The starting design was a minibinder of 92 residues, set against the allosteric (dimerisation) domain of a LeuA 2-isopropylmalate synthase protein from the Terrabacteria group. All structures and outcomes here came from prediction, and none was measured.

Target sequence: MGAARLRVNRLKVEREGGRVRVDVELSHNGQTTLGHGESAEGQQPTVLAAAAATVAALNEFLPAPWRLRCDAAVTQSVAQRDTVIVELQLRSEEVEERLVGSAVADRIPEEAAVRAVLNAAERRTTPLL

Starting binder: MIKSLSELLKEYEEKGVPPDLYLEIDEEEEYGKGLLAVKLKNGNYLVAPFLEKDGKFYALSKEVSAEEYKNLDPREFFEKYAKIEDGKVVPQ

This is the structural model for those sequences.
């Protein structure tokens, strides 16, 4: 029996005044964290905001000095399906590592952004949780 | 005709009225439920409780005032106007 998997519980997307705000709730081992992200620019600002919100929520689970940062989130349409690709940086005091993840949007692209972040981070963050 | 959540969101975005979205996910029961909300020209909001499960999408719609929308709690709204019956969203 390994460690429980990170799960996404909720996603909220709100739009006002040309800005997009996203909240993401993650859970792990019965504990929840909430992350917030915003964006006003880019081709699909909800995807970037969702990725940023997910990183923020995930960071609440990580022990010092480990921290993630979202550098990019893009959507690419292939064969009439949207795929979200994200690039993260995972760092500590002496280590900096680039992580890349992706997810197909089965339901909506913003959820795929959440799952892409988890996909990018899973192997490197699971031992730290 | 039943559409997916993604098709409905895309349709509203193409019309220039991208919706707010409140989505709750249950990975074990394999469903997503929540609300969509779009602002109408008259200043009211069209709010749609929805369920997407097993590849099927169900939604209702109800027009509410802007004041009611700004004060609503999505879970309470879903429970007030909708229920899940036989895997579908139906009005109460």

The binder's first strand lay along an exposed target strand, with Leu21, Leu23 and Ile25 making backbone hydrogen bonds to target Val13, Leu11 and Asn9, respectively. From the binder's first helix, Leu5 and Leu9 reached a target loop at Ile108. On either side of the paired strands, binder Glu13 and Glu27 formed salt bridges with target Arg15 and Arg115.

Trial 1 was D20Y+Y81F. Asp20, on the pairing strand, lay against target Glu14 despite their like charges and hydrogen-bonded to the backbone of Arg15. Tyr81, in the third helix, had no lasting target contact. The predicted effect was much weaker binding. The variant could not be placed reliably. Losing the aspartate's hydrogen bond may have mattered, but the two replacements were not separated.

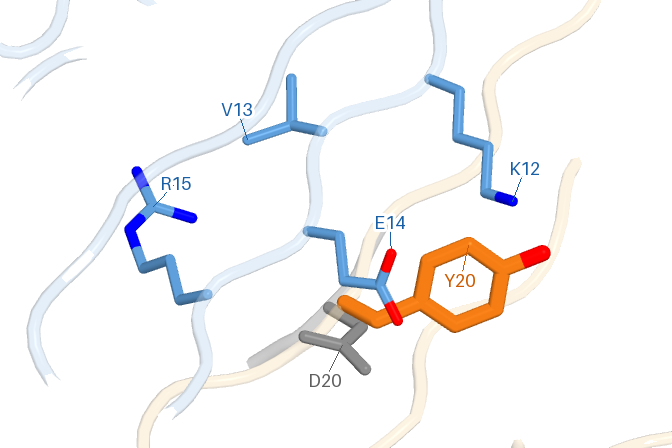
D20Y beside target Glu14 and Arg15, with the old side chain gray, the new one orange and target residues blue. In every panel, a dashed line is a polar contact in that particular model; the text follows the consensus of the predictions, so the two can differ.

Trial 2, L21D, changed the strand residue whose backbone paired with target Val13. It rendered the binder far less potent in the prediction, and no dependable complex emerged. Aspartate is a poor strand former, and its charge probably suited the nonpolar surroundings of Val13 badly.

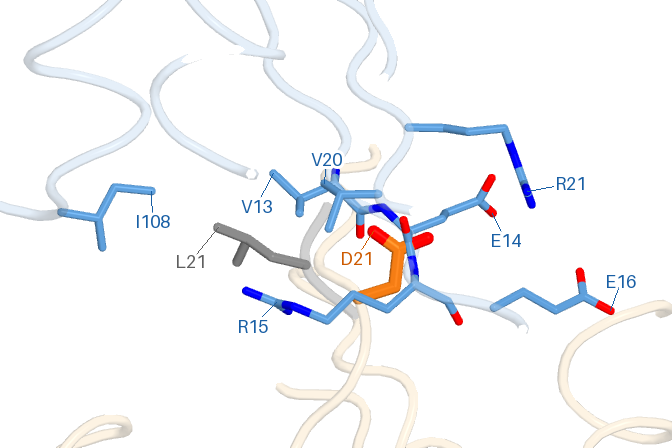
L21D, overlaid on the earlier pose, near target Val13, Arg15 and Ile108.

Trial 3 was L23K+E27F. Leu23 paired with target Leu11 and rested against both it and Arg107, while Glu27, in the following loop, bridged to Arg115. Together the replacements appeared to compromise computed binding severely, leaving the binder's position uncertain. A positive charge beside Arg107 and the removal of a salt bridge were both plausible causes.

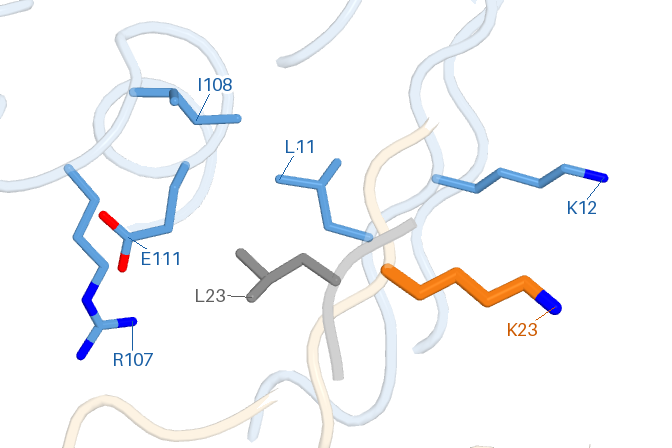
L23K among target Leu11, Arg107 and Glu111.

Trial 4 was L9Y+L21Y. Leu9 touched target Ile108 from the first helix, and Leu21 paired with Val13. The expected result was much weaker binding. Tyr9 left Ile108 and only grazed target Arg15. Tyr21 kept the pairing, touched Val13 and Ile108, and hydrogen-bonded to Glu110, while binder Tyr22 switched its hydrogen bond from target Glu14 to Arg10. Two large rings may have crowded this corner despite the added contacts.

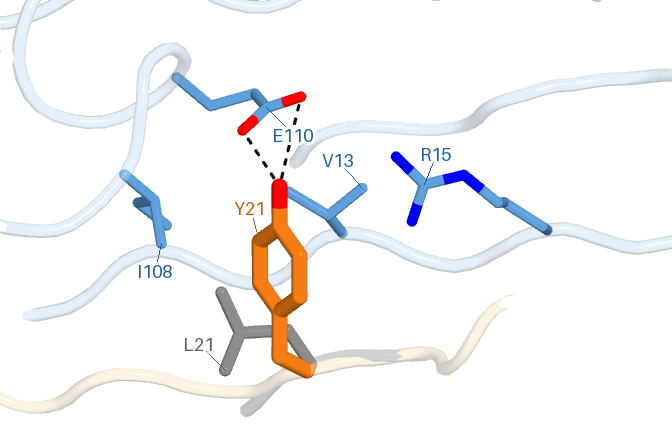
L21Y with target Val13, Ile108 and Glu110.

Trial 5, E27R, reversed the charge of the loop residue that bridged to target Arg115. It rendered the modelled binder far less potent. Arg27 settled against target Arg7, like charge beside like, and binder Leu23 and Ile25 lost side-chain contact with Leu11 and Val8. Salt bridges gained elsewhere did not compensate, suggesting that this arginine-rich patch preferred an acidic partner.

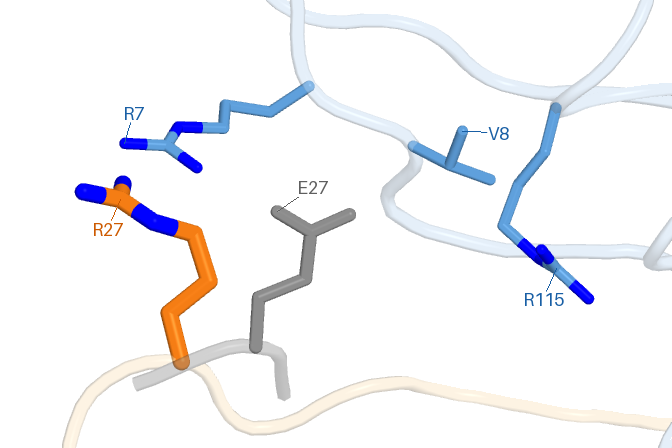
E27R near target Arg7, Val8 and Arg115.

Trial 6, E28G, removed a loop side chain that only brushed target Arg7. Predicted binding suffered badly. Gly28 made no lasting contact, binder Leu5 lost target Arg107, and the bridge from binder Glu13 to Arg15 disappeared. So faint an original contact hardly explained the drop, though glycine may have loosened the loop or cost it a useful negative charge.

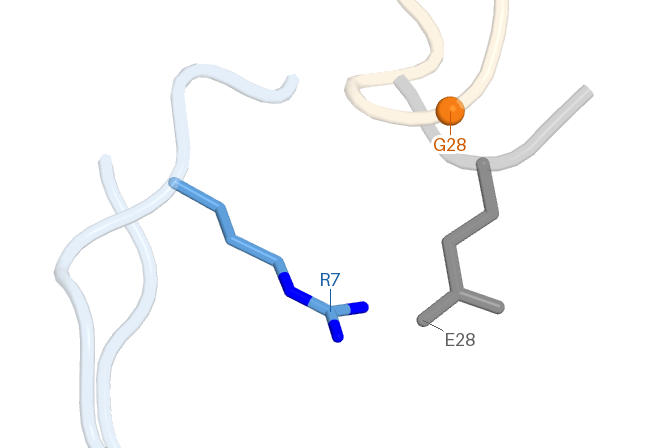
E28G beside target Arg7.

Trial 7 was P19E. Pro19, in the loop leading into the pairing strand, hydrogen-bonded through its backbone to target Arg15. The computed effect was much weaker binding, and the variant found no reliable placement. Glutamate might have attracted the arginine, but proline's rigidity probably did more by holding the entry to the strand in shape.

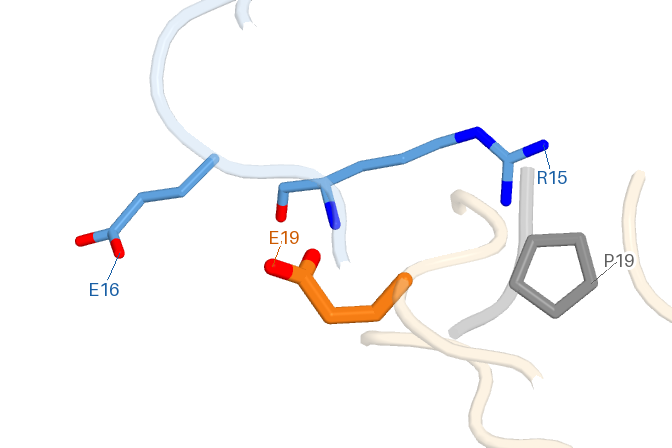
P19E, overlaid on the earlier pose, beside target Arg15 and Glu16.

Trial 8, L5F, enlarged a first-helix residue resting on target Arg107 and Ile108. It left the binder far less potent in the prediction. Phe5 touched the same two residues, and the contacts that changed elsewhere offered no clear explanation. The ring may simply have fitted less well than leucine.

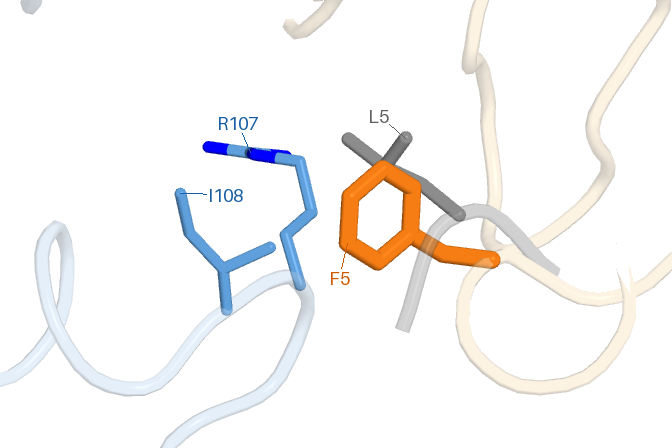
L5F against target Arg107 and Ile108.

Trial 9 was D20F+I25E. Asp20 hydrogen-bonded to the backbone of target Arg15, and Ile25, farther along the strand, paired with Asn9 and touched Val8 and Glu111. The pair appeared to compromise modelled binding severely, and no trustworthy pose was obtained. Phenylalanine could not supply the aspartate's hydrogen bond, and glutamate risked repulsion from Glu111, so either could have been responsible.

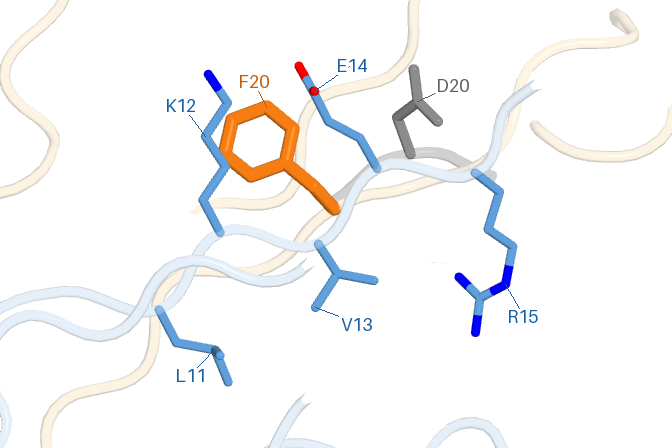
D20F beside target Val13, Glu14 and Arg15.

Trial 10 was L23M+I25Q. Leu23 rested on target Leu11 and Arg107, and Ile25 on Val8 and Glu111. Binding was predicted to get weaker. The binder shifted, although both positions kept their backbone hydrogen bonds. Met23 retained the leucine's partners and added Glu111, whereas Gln25 lost both of the isoleucine's side-chain contacts. That lost packing was a plausible cause, though neither replacement was tested alone.

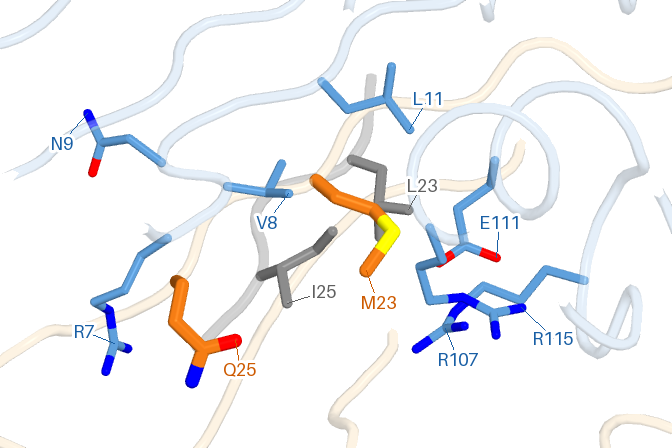
L23M+I25Q with target Val8, Leu11, Arg107 and Glu111.

Trial 11, L23Q, put a polar side chain at the central strand position that touched target Leu11 and Arg107. It rendered the computed binder far less potent, with no convincing placement on the target. Together with the lysine and methionine variants, this suggested that position 23 needed a nonpolar side chain to cover Leu11.

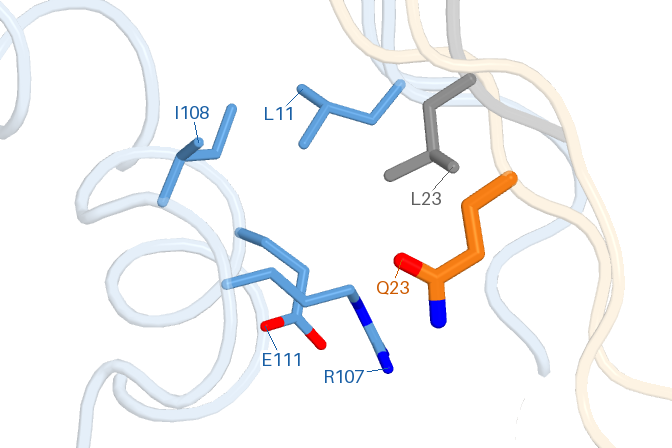
L23Q near target Leu11, Arg107 and Ile108.

Trial 12, I25Y, replaced the branched side chain lying against target Val8 and Glu111 with an aromatic one. It appeared to compromise predicted binding. Tyr25 still paired with Asn9 but made neither side-chain contact, and binder Leu5 came off target Ile108. The site apparently suited a compact nonpolar side chain better than a long ring.

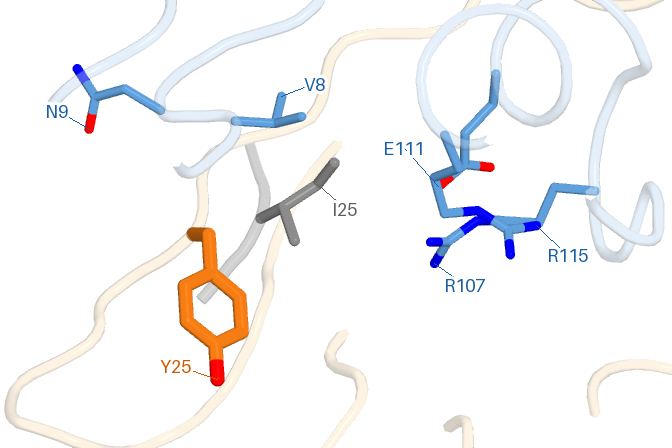
I25Y near target Val8, Asn9 and Glu111.

Trial 13 was Y31W, on the binder's second strand, where Tyr31 only skimmed target Arg107. The expected effect was binding neither stronger nor weaker, and the starting design remained the running best. Trp31 skimmed Arg107 just as lightly, so the position was probably too peripheral for a larger ring to matter.

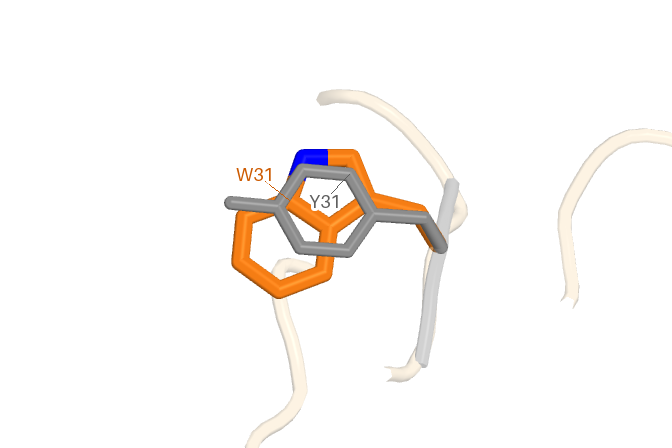
Y31W, with no target residue near enough to be drawn.

Trial 14, P18L, changed a residue that rested on target Arg15 from the loop before the pairing strand. It rendered the binder more potent in the prediction and became the running best. Leu18 kept Arg15 and also reached target Glu41, perhaps because its longer side chain covered more surface. Binder Glu13 lost its bridge to Arg15, as it had in several weaker variants, so that bridge seemed dispensable.

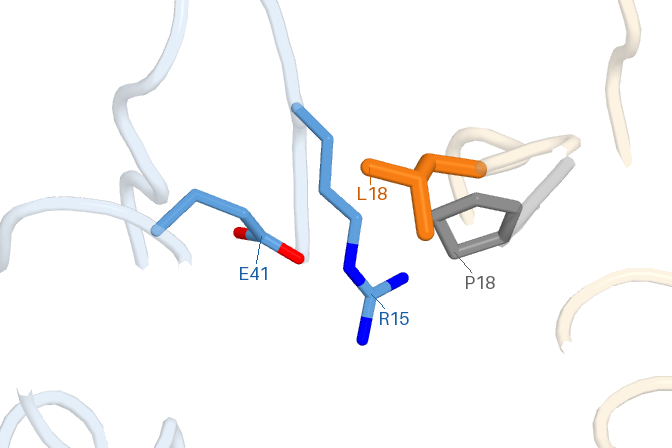
P18L with target Arg15 and Glu41.

Trial 15 added I25Y+E27L to the design carrying P18L. Ile25 paired with target Asn9 and touched Val8 and Glu111, while Glu27 touched Arg7 and bridged to Arg115. Computed binding fell steeply. The strand slipped by two residues: Tyr25 now paired with target Leu11 and touched Arg107, and Leu27 paired with Asn9 and touched Val8. Binder Leu18 and Leu23 lost their packing on Arg15 and Leu11. Trading the salt bridge for another nonpolar side chain may have encouraged this alternative register.

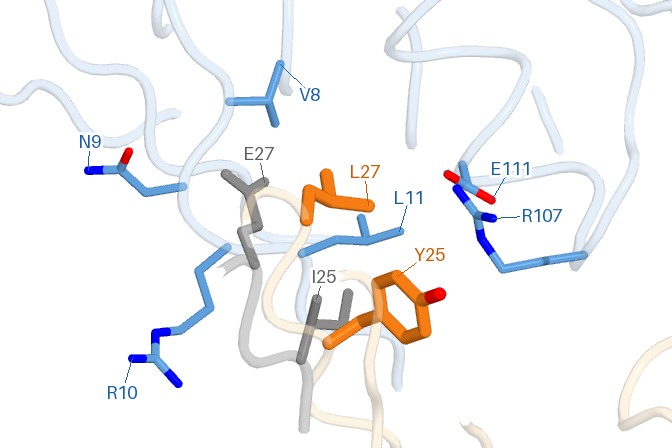
I25Y+E27L, with the old binder overlaid on the new pose, beside target Val8, Asn9, Leu11 and Arg107.

Trial 16 was E24Q+G32R. Glu24, on the pairing strand, rested against target Arg10, and Gly32, on the second strand, scarcely reached Arg107. The predicted effect was much weaker binding. Gln24 only brushed Asn9 and Arg10. Arg32 gained a salt bridge to target Glu111 but sat close to Arg107 and Arg115. Both replacements made the binder more positive opposite arginines, which probably outweighed the new bridge.

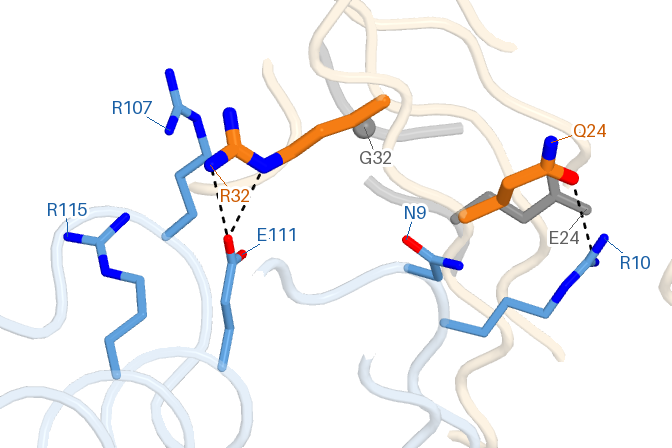
E24Q+G32R among target Arg10, Arg107, Glu111 and Arg115.

Trial 17 repeated D20F+I25E, now with Leu18 present. As before, Asp20 hydrogen-bonded to the backbone of target Arg15, and Ile25 touched Val8 and Glu111. The pair rendered the modelled binder far less potent than the running best, and again it could not be positioned reliably. Leu18 apparently could not offset changes at both ends of the strand.

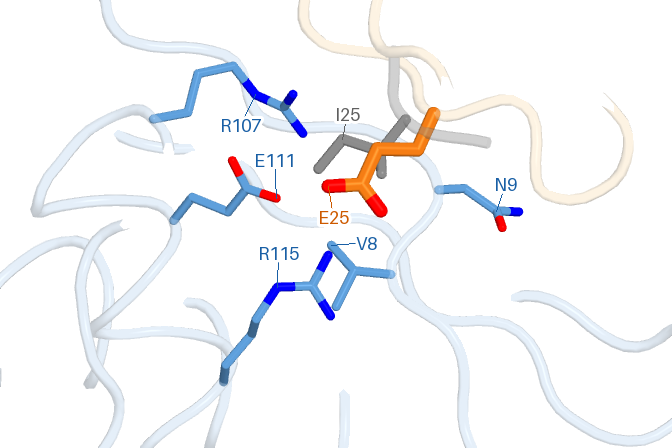
I25E, overlaid on the earlier pose, near target Val8, Glu111 and Arg115.

Trial 18 was L21I+A48V. Leu21 paired with target Val13, and Ala48, on the third strand, had no lasting target contact. The replacements appeared to boost predicted binding, and both were carried forward. Ile21 kept the pairing and added side-chain contact with Val13 and Ile108, while binder Leu9 and Leu23 also gained contact with Ile108. Val48 stayed clear of the target. Both new residues favor strands and may have firmed the sheet around a tighter nonpolar cluster, but their contributions were not separated.

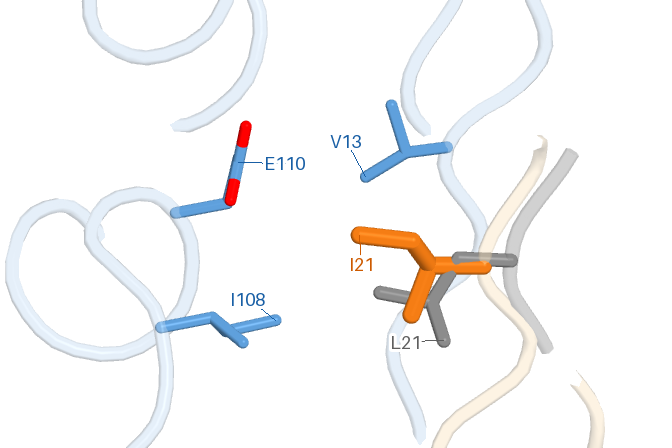
L21I with target Val13, Ile108 and Glu110.

The best design overall carried P18L+L21I+A48V. It was predicted to bind far better than the start, with a confidently modelled interface.

Final binder: MIKSLSELLKEYEEKGVLPDIYLEIDEEEEYGKGLLAVKLKNGNYLVVPFLEKDGKFYALSKEVSAEEYKNLDPREFFEKYAKIEDGKVVPQ

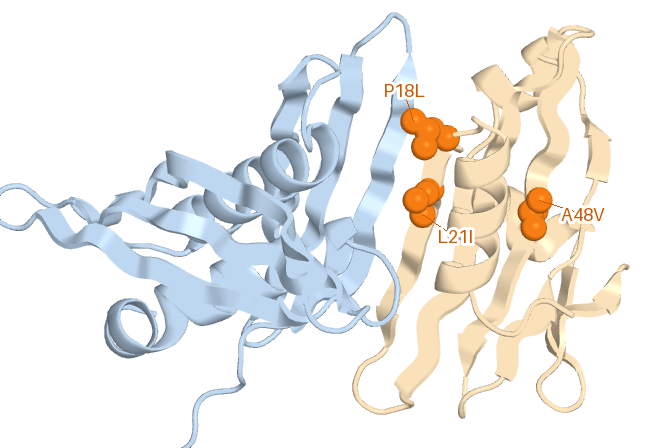
The whole final complex, with the target pale blue, the binder pale orange and the side chains that differ from the start as orange spheres.

For this target, the predictions favored a binder strand held in register, with positions 21, 23 and 25 pairing with target Val13, Leu11 and Asn9. Those positions did best with moderately sized aliphatic side chains: isoleucine, leucine and isoleucine. Binder Leu5 and Leu9 joined Ile21 and Leu23 around target Ile108, and Leu18 covered Arg15. Around this core, the favored design kept Pro19 at the strand entry, Asp20 for its hydrogen bond to the Arg15 backbone, Tyr22 for its hydrogen bond to Glu14, and glutamates at 27 and 28 toward Arg115 and Arg7.

The predictions disfavored polar or charged side chains at 21, 23 and 25, glycine at 28, and added positive charge facing the target's arginines. Variants with aromatic rings at 5, 9, 20, 21, 25 or 27 also fared poorly, though only at 5 and 25 was the ring tested alone. New contacts, salt bridges included, did not by themselves improve predicted binding, and the gains came with the strand pairing and its nonpolar packing intact.